# Comparing minibinder variants against a MerR-family regulator

The target was a DNA-binding transcriptional regulator of the MerR family, or possibly one domain of it. The site was a helical surface where leucines and other nonpolar residues lay among charged side chains.

Target sequence: MHIGEMTEKSGLSSRTLRHYEDIGLIPATGRTEGGFRVYTDEDFRRLMTIRRMKALSYSTAEMGELLAHLDILEGDFPDAEREEARRNLLALLDDADARREKLARQVERADEFLGILRDRLG

Starting minibinder, 69 residues: MMELSPAQQQALEILKNRIARFRSLEHKFKKKIREAGSPEEVRAAVENFLGYARDFFEKAGELIRRIAQ

Predicted starting complex, target first:
Amino acid sequence: MHIGEMTEKSGLSSRTLRHYEDIGLIPATGRTEGGFRVYTDEDFRRLMTIRRMKALSYSTAEMGELLAHLDILEGDFPDAEREEARRNLLALLDDADARREKLARQVERADEFLGILRDRLG
Amino acid sequence: MMELSPAQQQALEILKNRIARFRSLEHKFKKKIREAGSPEEVRAAVENFLGYARDFFEKAGELIRRIAQ
Repeated sequence: MHIGEMTEKSGLSSRTLRHYEDIGLIPATGRTEGGFRVYTDEDFRRLMTIRRMKALSYSTAEMGELLAHLDILEGDFPDAEREEARRNLLALLDDADARREKLARQVERADEFLGILRDRLG
Repeated sequence: MMELSPAQQQALEILKNRIARFRSLEHKFKKKIREAGSPEEVRAAVENFLGYARDFFEKAGELIRRIAQ
């Protein structure tokens, strides 16, 4: 698919797509004889993963790390490297767990405060 | 500090329930990633977790804004 179709489907600007290519988050794309960038279905799937991680506030470095681990799992790598990649994926997803725990504590503090207020007004 | 309105109290309860549900689902996704027999299954589990986490934090942000009003 051409860059125009990719921007529409992904919701990412052409500048963002070029930036991701420049920093290595997506592979260098093929081009038509007219010079337009051409993206594969795998490129689209990769971009959707990147978009989800960006929405979760992962850094560019963290996005690259996760994608590299997925590439190792899907590629022709020794079993030891694949198992390490699986472990590293799990560790990266623990960041969401830590964020959830922080949110849970903030909610508990608010809930406790409401309880104190009810007792004083009651 | 002001007492929460009924709508704010409802938003707080919904948020508490969503946090508990996400904890349970996170465990399920991690188990799938750990135990998957193929790279395709691992990728699917990772993508599903990221999608669910994105939706969870977007809704949590919305609920927090309603509580803070």

All structures and outcomes were computed, with each effect judged by comparing predicted interfaces rather than by experiment. Each variant was made from the best design so far, called the template, and compared with it. Mutations always refer to the binder.

## L15F

Binder Leu15 sat in helix 1, its partners unknown because the starting design could not be placed reliably on the target. With L15F, the result was a looser predicted binder than the template. Its placement was also uncertain, so contacts offered no explanation.

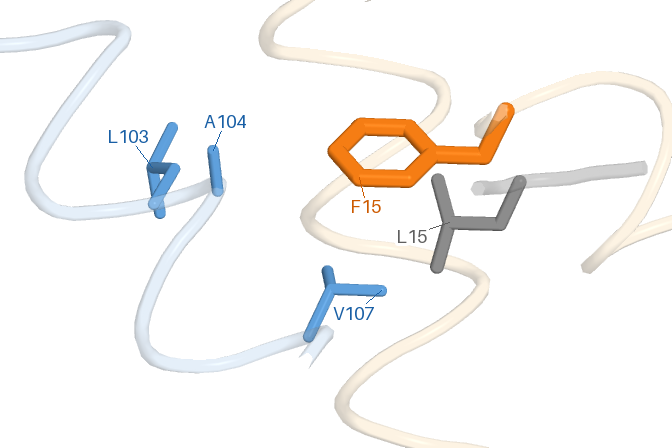
L15F, with the old side chain gray, the new one orange, and target Leu103, Ala104 and Val107 blue. The close-ups each come from a single predicted structure, whose polar contacts are dashed; a bond that most other predictions lack is treated as absent in the text.

## L50R

Binder Leu50, in helix 2, likewise had no dependable contacts. L50R was predicted to reduce affinity. It exchanged a nonpolar side chain for a charged one, but the binding mode remained too doubtful to interpret.

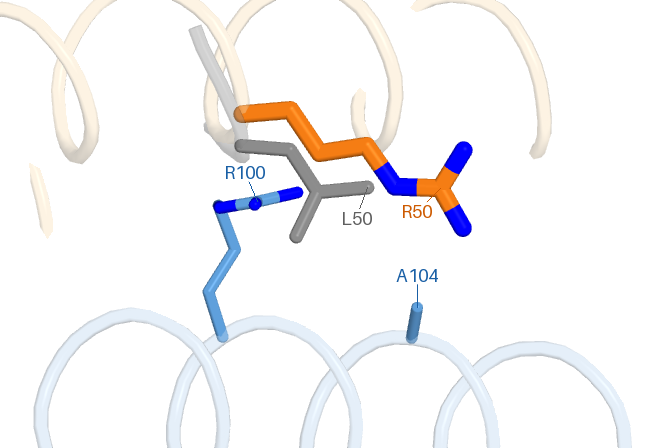
L50R with target Arg100 and Ala104, the old binder laid onto the new pose.

## K30I

Binder Lys30 lay in helix 1, with no partners that could be assigned. The K30I variant was modelled as a weaker binder than the template. It too lacked a trustworthy orientation, leaving the cause open.

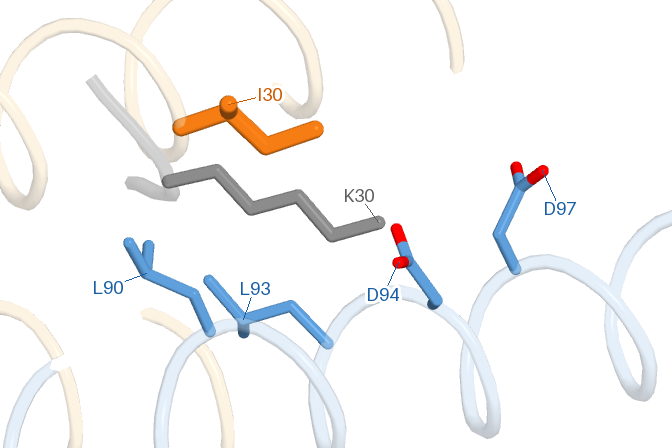
K30I with target Leu90, Leu93, Asp94 and Asp97.

## R43E and L50E

This variant put glutamates at binder Arg43 and Leu50, helix 2 residues whose contacts were unresolved. Following the mutations, the complex showed impaired predicted binding. No reliable geometry emerged, and the two effects could not be separated.

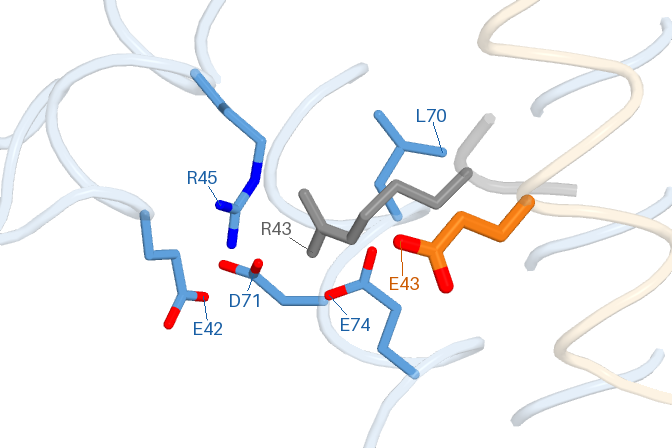
R43E with target Glu42, Arg45, Leu70 and Glu74.

## I19Y

Binder Ile19, in helix 1, also had no established partners. I19Y gave a looser computed binder than the template. Whether the bulkier ring fitted poorly could not be judged from so uncertain a complex.

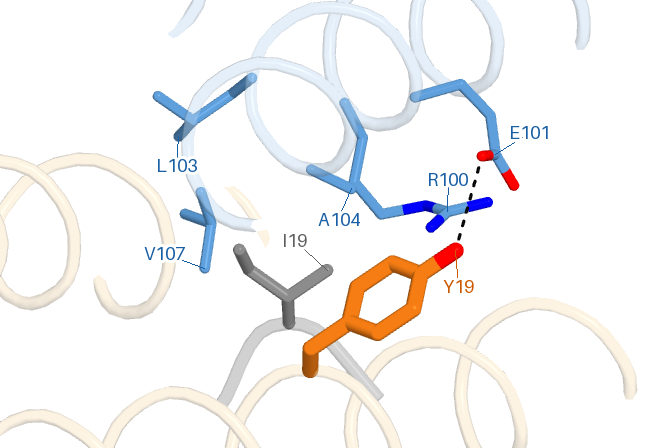
I19Y with target Arg100, Leu103, Ala104 and Val107.

## R54K

Binder Arg54 sat in helix 2, its contacts equally unknown. R54K was predicted to be strongly affinity-enhancing. The binder now took a well-defined position, with Lys54 against target Arg52 and Ala55. Since the charge was unchanged, lysine's smaller tip may simply have fitted better beside the target arginine. This variant became the template.

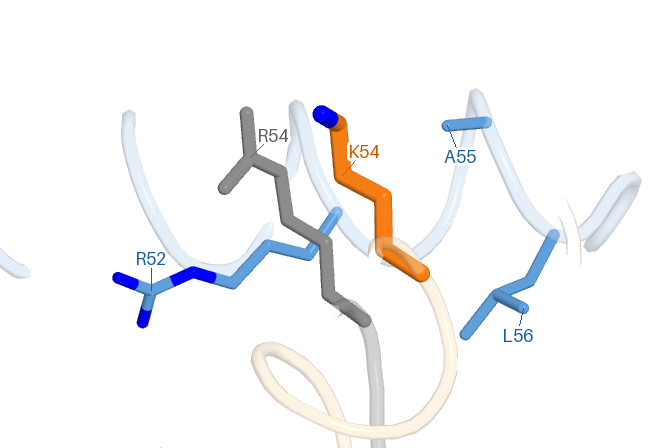
R54K with target Arg52, Ala55 and Leu56.

## E26M and A53Q

Binder Glu26, in helix 1, formed a salt bridge with target Arg100 while lying against the like-charged Asp97. Binder Ala53, in helix 2, touched target Leu56. The double variant was a far weaker predicted binder than the template.

Met26 only grazed target Asp97, while Gln53 kept target Leu56 and hydrogen-bonded to Asp97. Binder Leu50 lost target Leu93. The missing salt bridge or crowding at position 53 could have been responsible.

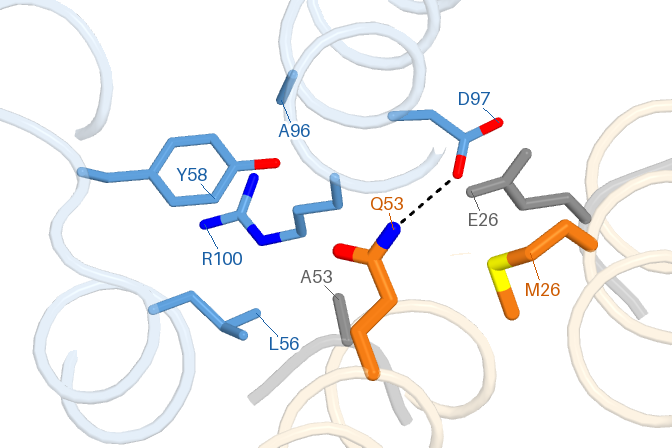
A53Q and E26M with target Leu56, Asp97 and Arg100.

## A36W

Binder Ala36, in the loop between the helices, made a backbone hydrogen bond to target Arg86. Following A36W, modelled binding was severely impaired. The binder could no longer be placed with confidence, suggesting that this turn had little room for an indole ring.

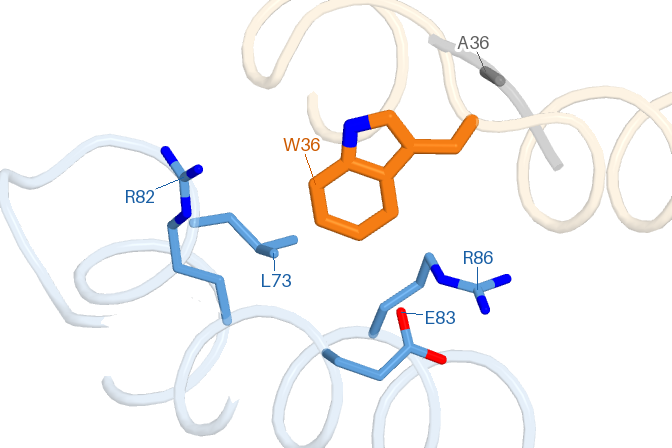
A36W with target Leu73, Arg82, Glu83 and Arg86.

## E26L

Binder Glu26 still paired with target Arg100 and sat against the acidic Asp97. With E26L, the result was a tighter predicted binder than the template.

Leu26 nestled against target Leu93, Ala96 and Asp97. Binder Lys30 and Ile33 also reached target Leu93, and binder Phe49 reached target Leu92. Salt bridges from binder Arg23 to target Glu101 and binder Lys30 to target Asp97 disappeared, as did the one at position 26. Better nonpolar packing and relief of acid–acid repulsion probably outweighed those losses. E26L joined R54K in the template.

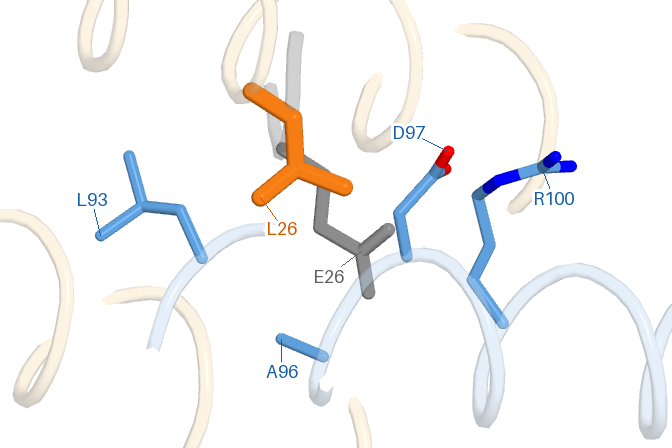
E26L with target Leu93, Ala96, Asp97 and Arg100.

## E47D

Binder Glu47, in helix 2, lay along target Arg45, formed a salt bridge with it, and made a backbone hydrogen bond to target Arg52. E47D was computed to be affinity-reducing. Asp47 hydrogen-bonded to target Thr49 instead, and binder Glu40 also lost its bridge to target Arg45. Aspartate kept the charge but, one methylene shorter, apparently lacked the reach.

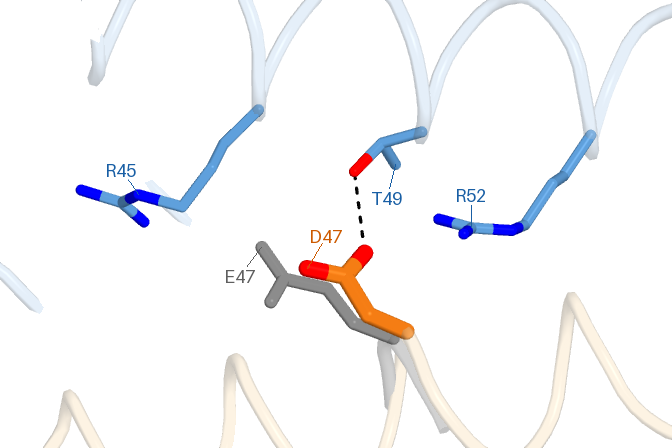
E47D with target Arg45, Thr49 and Arg52.

## M2P and L26Q

Binder Met2, in the N-terminal tail, brushed target Leu117 and Leu121, while binder Leu26 covered target Leu93, Ala96 and Asp97. This variant was expected to bind much more weakly than the template.

Pro2 skimmed target Leu121, Gln26 retained only target Asp97, and binder Lys30 and Ile33 both lost target Leu93. A polar amide likely suited that patch poorly, although the proline may have contributed.

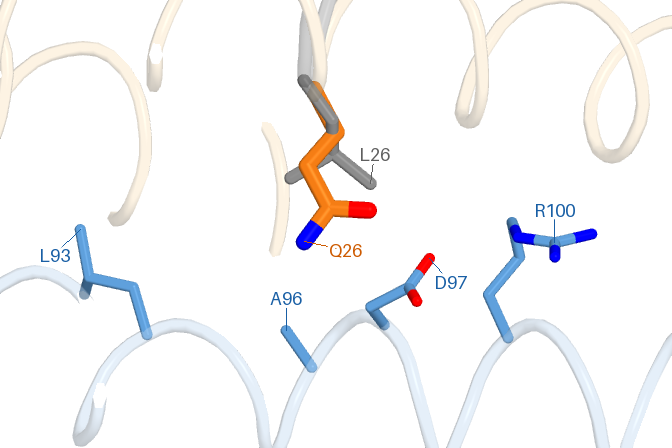
L26Q with target Leu93, Ala96, Asp97 and Arg100.

## F29A and I33V

In helix 1, binder Phe29 lightly touched target Leu93. Binder Ile33 rested on target Leu90 and Leu93, with a backbone hydrogen bond to Arg86. After both were shortened, predicted binding fell sharply.

Ala29 had no lasting target contact, and Val33 kept target Arg86 and Leu90 but lost Leu93. Together, the mutations probably left too little bulk over the target's leucines.

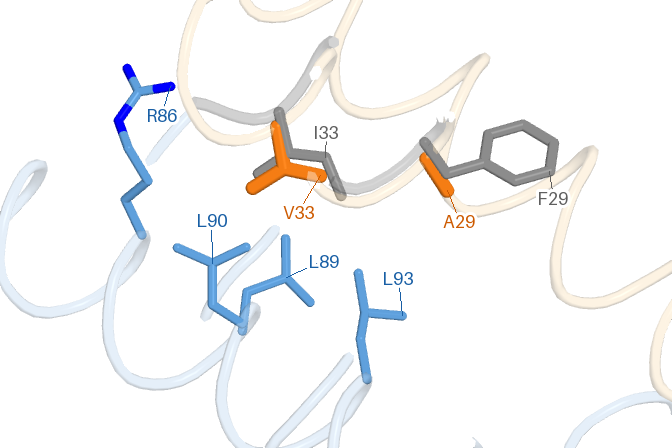
I33V and F29A with target Arg86, Leu89, Leu90 and Leu93.

## K30W and P39R

Binder Lys30 lay across target Leu90 and Leu93 and formed a salt bridge with Asp94. Binder Pro39, at the start of helix 2, met target Leu73 and Glu74. These mutations gave a far looser modelled binder than the template.

Trp30 touched only target Leu90. Arg39 kept the proline's partners and hydrogen-bonded to the backbone of target Gly75, but approached target Arg82. That repulsion, the lost bridge, or both may have mattered.

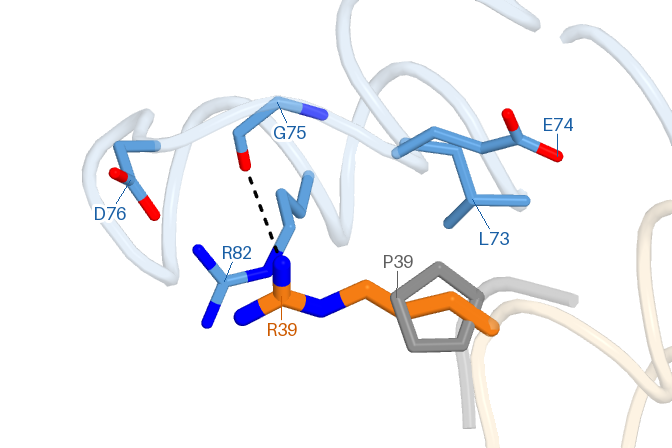
P39R with target Leu73, Glu74, Gly75 and Arg82.

## R43E

In this template, binder Arg43 formed salt bridges with target Glu42 and Glu74 and leaned on target Arg45 and Leu70. R43E alone was predicted to lower affinity. Glu43 kept target Leu70 but faced the like-charged Glu74, and binder Glu40 and Glu47 lost their bridges to target Arg45. The reversal seemed to disrupt a whole network of charges.

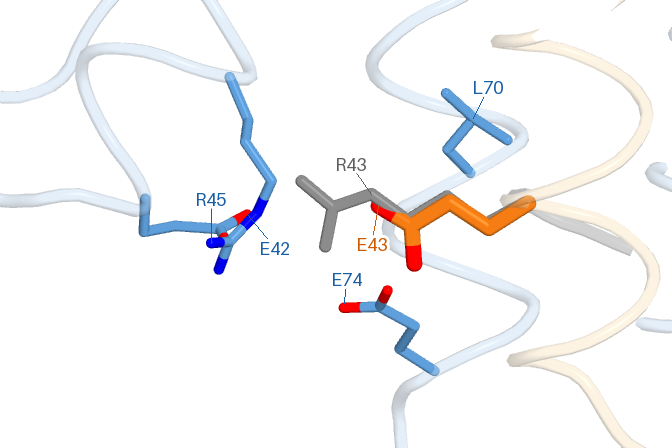
R43E with target Glu42, Arg45, Leu70 and Glu74.

## K16R

Binder Lys16, in helix 1, contacted target Val107 and formed a salt bridge with Asp111. The K16R variant was about level with the template in predicted binding. Arg16 kept target Val107 without the bridge, suggesting that this charge pair contributed little. The template retained lysine.

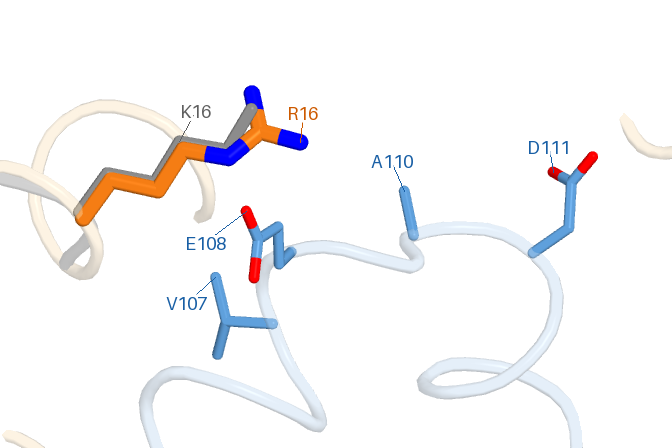
K16R with target Val107, Glu108, Ala110 and Asp111.

## R43M

Binder Arg43, which linked target Glu42 and Glu74, was here replaced by an uncharged residue. Following R43M, the complex showed greatly impaired computed binding.

Met43 touched target Leu70 and Glu74 without salt bridges, and binder Pro39 lost target Glu74. Both single mutations at position 43 pointed to a need for positive charge, though the contacts did not clearly explain why methionine fared worse than glutamate.

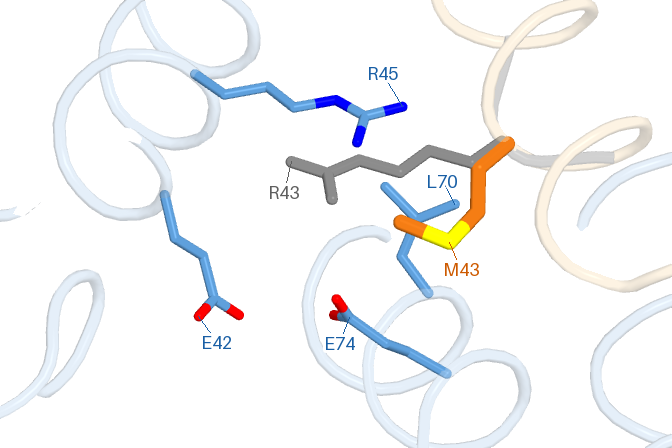
R43M with target Glu42, Arg45, Leu70 and Glu74.

## F29H and K30R

Binder Phe29 made marginal contact with target Leu93, while binder Lys30 touched target Leu90 and Leu93 and paired with Asp94. With F29H and K30R, the result was a tighter predicted binder than the template.

His29 still only grazed target Leu93. Arg30 gave up target Leu90 but kept Leu93 and bridged to both Asp94 and Asp97. Its broad guanidinium group plausibly suited acids one helical turn apart, though neither mutation was tested alone. Both were carried into the template.

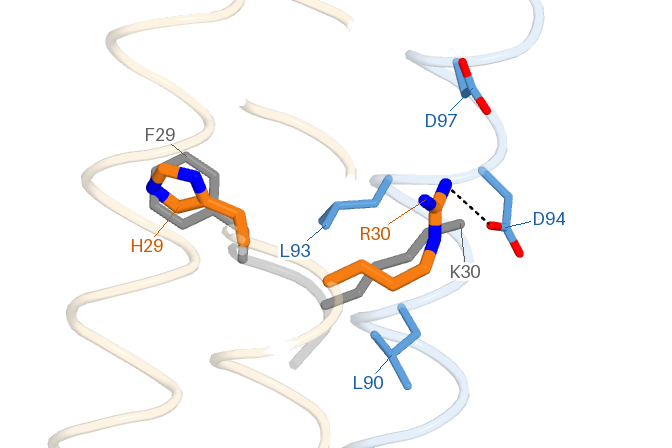
K30R and F29H with target Leu90, Leu93, Asp94 and Asp97.

## E58R

Binder Glu58, in helix 2, only just reached target Ala55. E58R was predicted to be strongly affinity-reducing. Arg58 found no consistent partner, and the distant bridge from binder Glu40 to target Arg45 disappeared. The local contacts did not explain so large an effect.

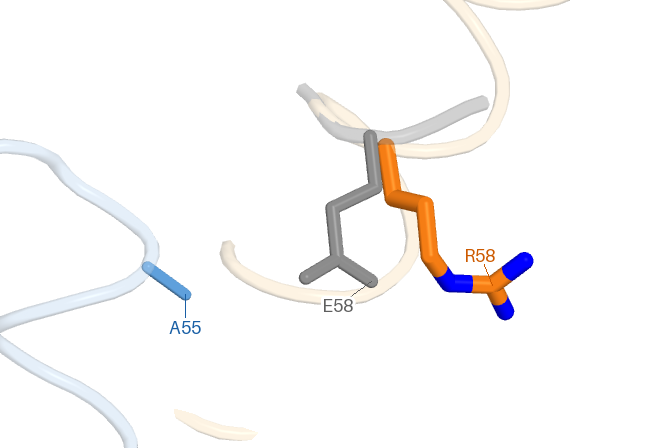
E58R with target Ala55.

## L15D and R34S

In helix 1, binder Leu15 rested against target Val107, and binder Arg34 against target Leu90. This variant was modelled as a weaker binder than the template.

Asp15 scarcely reached target Val107, Ser34 only brushed target Arg86 and Leu90, and binder Arg30 lost its bridge to target Asp97. New contacts, including binder Phe56 and Phe57 with target Arg100, apparently did not make up for the shorter, polar side chains. Neither mutation was kept.

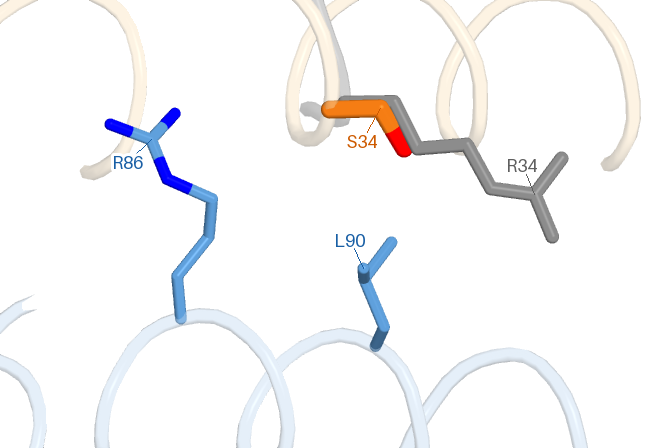
R34S with target Arg86 and Leu90.

## The best design and what the target wanted

The best design carried E26L, F29H, K30R and R54K. It had a confidently modelled interface and was predicted to bind far better than the start.

Final sequence: MMELSPAQQQALEILKNRIARFRSLLHKHRKKIREAGSPEEVRAAVENFLGYAKDFFEKAGELIRRIAQ

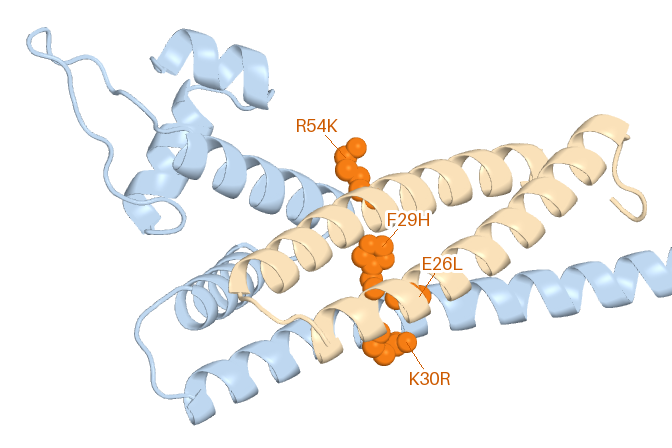
The whole final complex, with the target pale blue, the binder pale orange, and the side chains changed by E26L, F29H, K30R and R54K as orange spheres.

The predictions favored a nonpolar core. Binder Leu26, Ile33 and Phe49 gathered around target Leu93, binder Leu15 and Ile19 covered target Val107, and binder Leu50 and Ala53 met target Met53 and Leu56, respectively. Leucine at position 26 had the clearest support, since the other positions were changed in pairs, without a reliable pose, or not at all.

Around that core, the models favored charged side chains of particular shapes: lysine at 54 beside target Arg52 and Ala55, arginine at 43 between target Glu42 and Glu74, and glutamate at 47 reaching target Arg45. Arginine at 30, facing target Asp94 and Asp97, was favored in combination with binder His29.

The predictions argued against removing the positive charge at binder position 43, shortening the acid at 47, or placing tryptophan at 36 or arginine at 58. More tentatively, they disfavored smaller or polar replacements for the aliphatic side chains covering target Leu93 and Val107.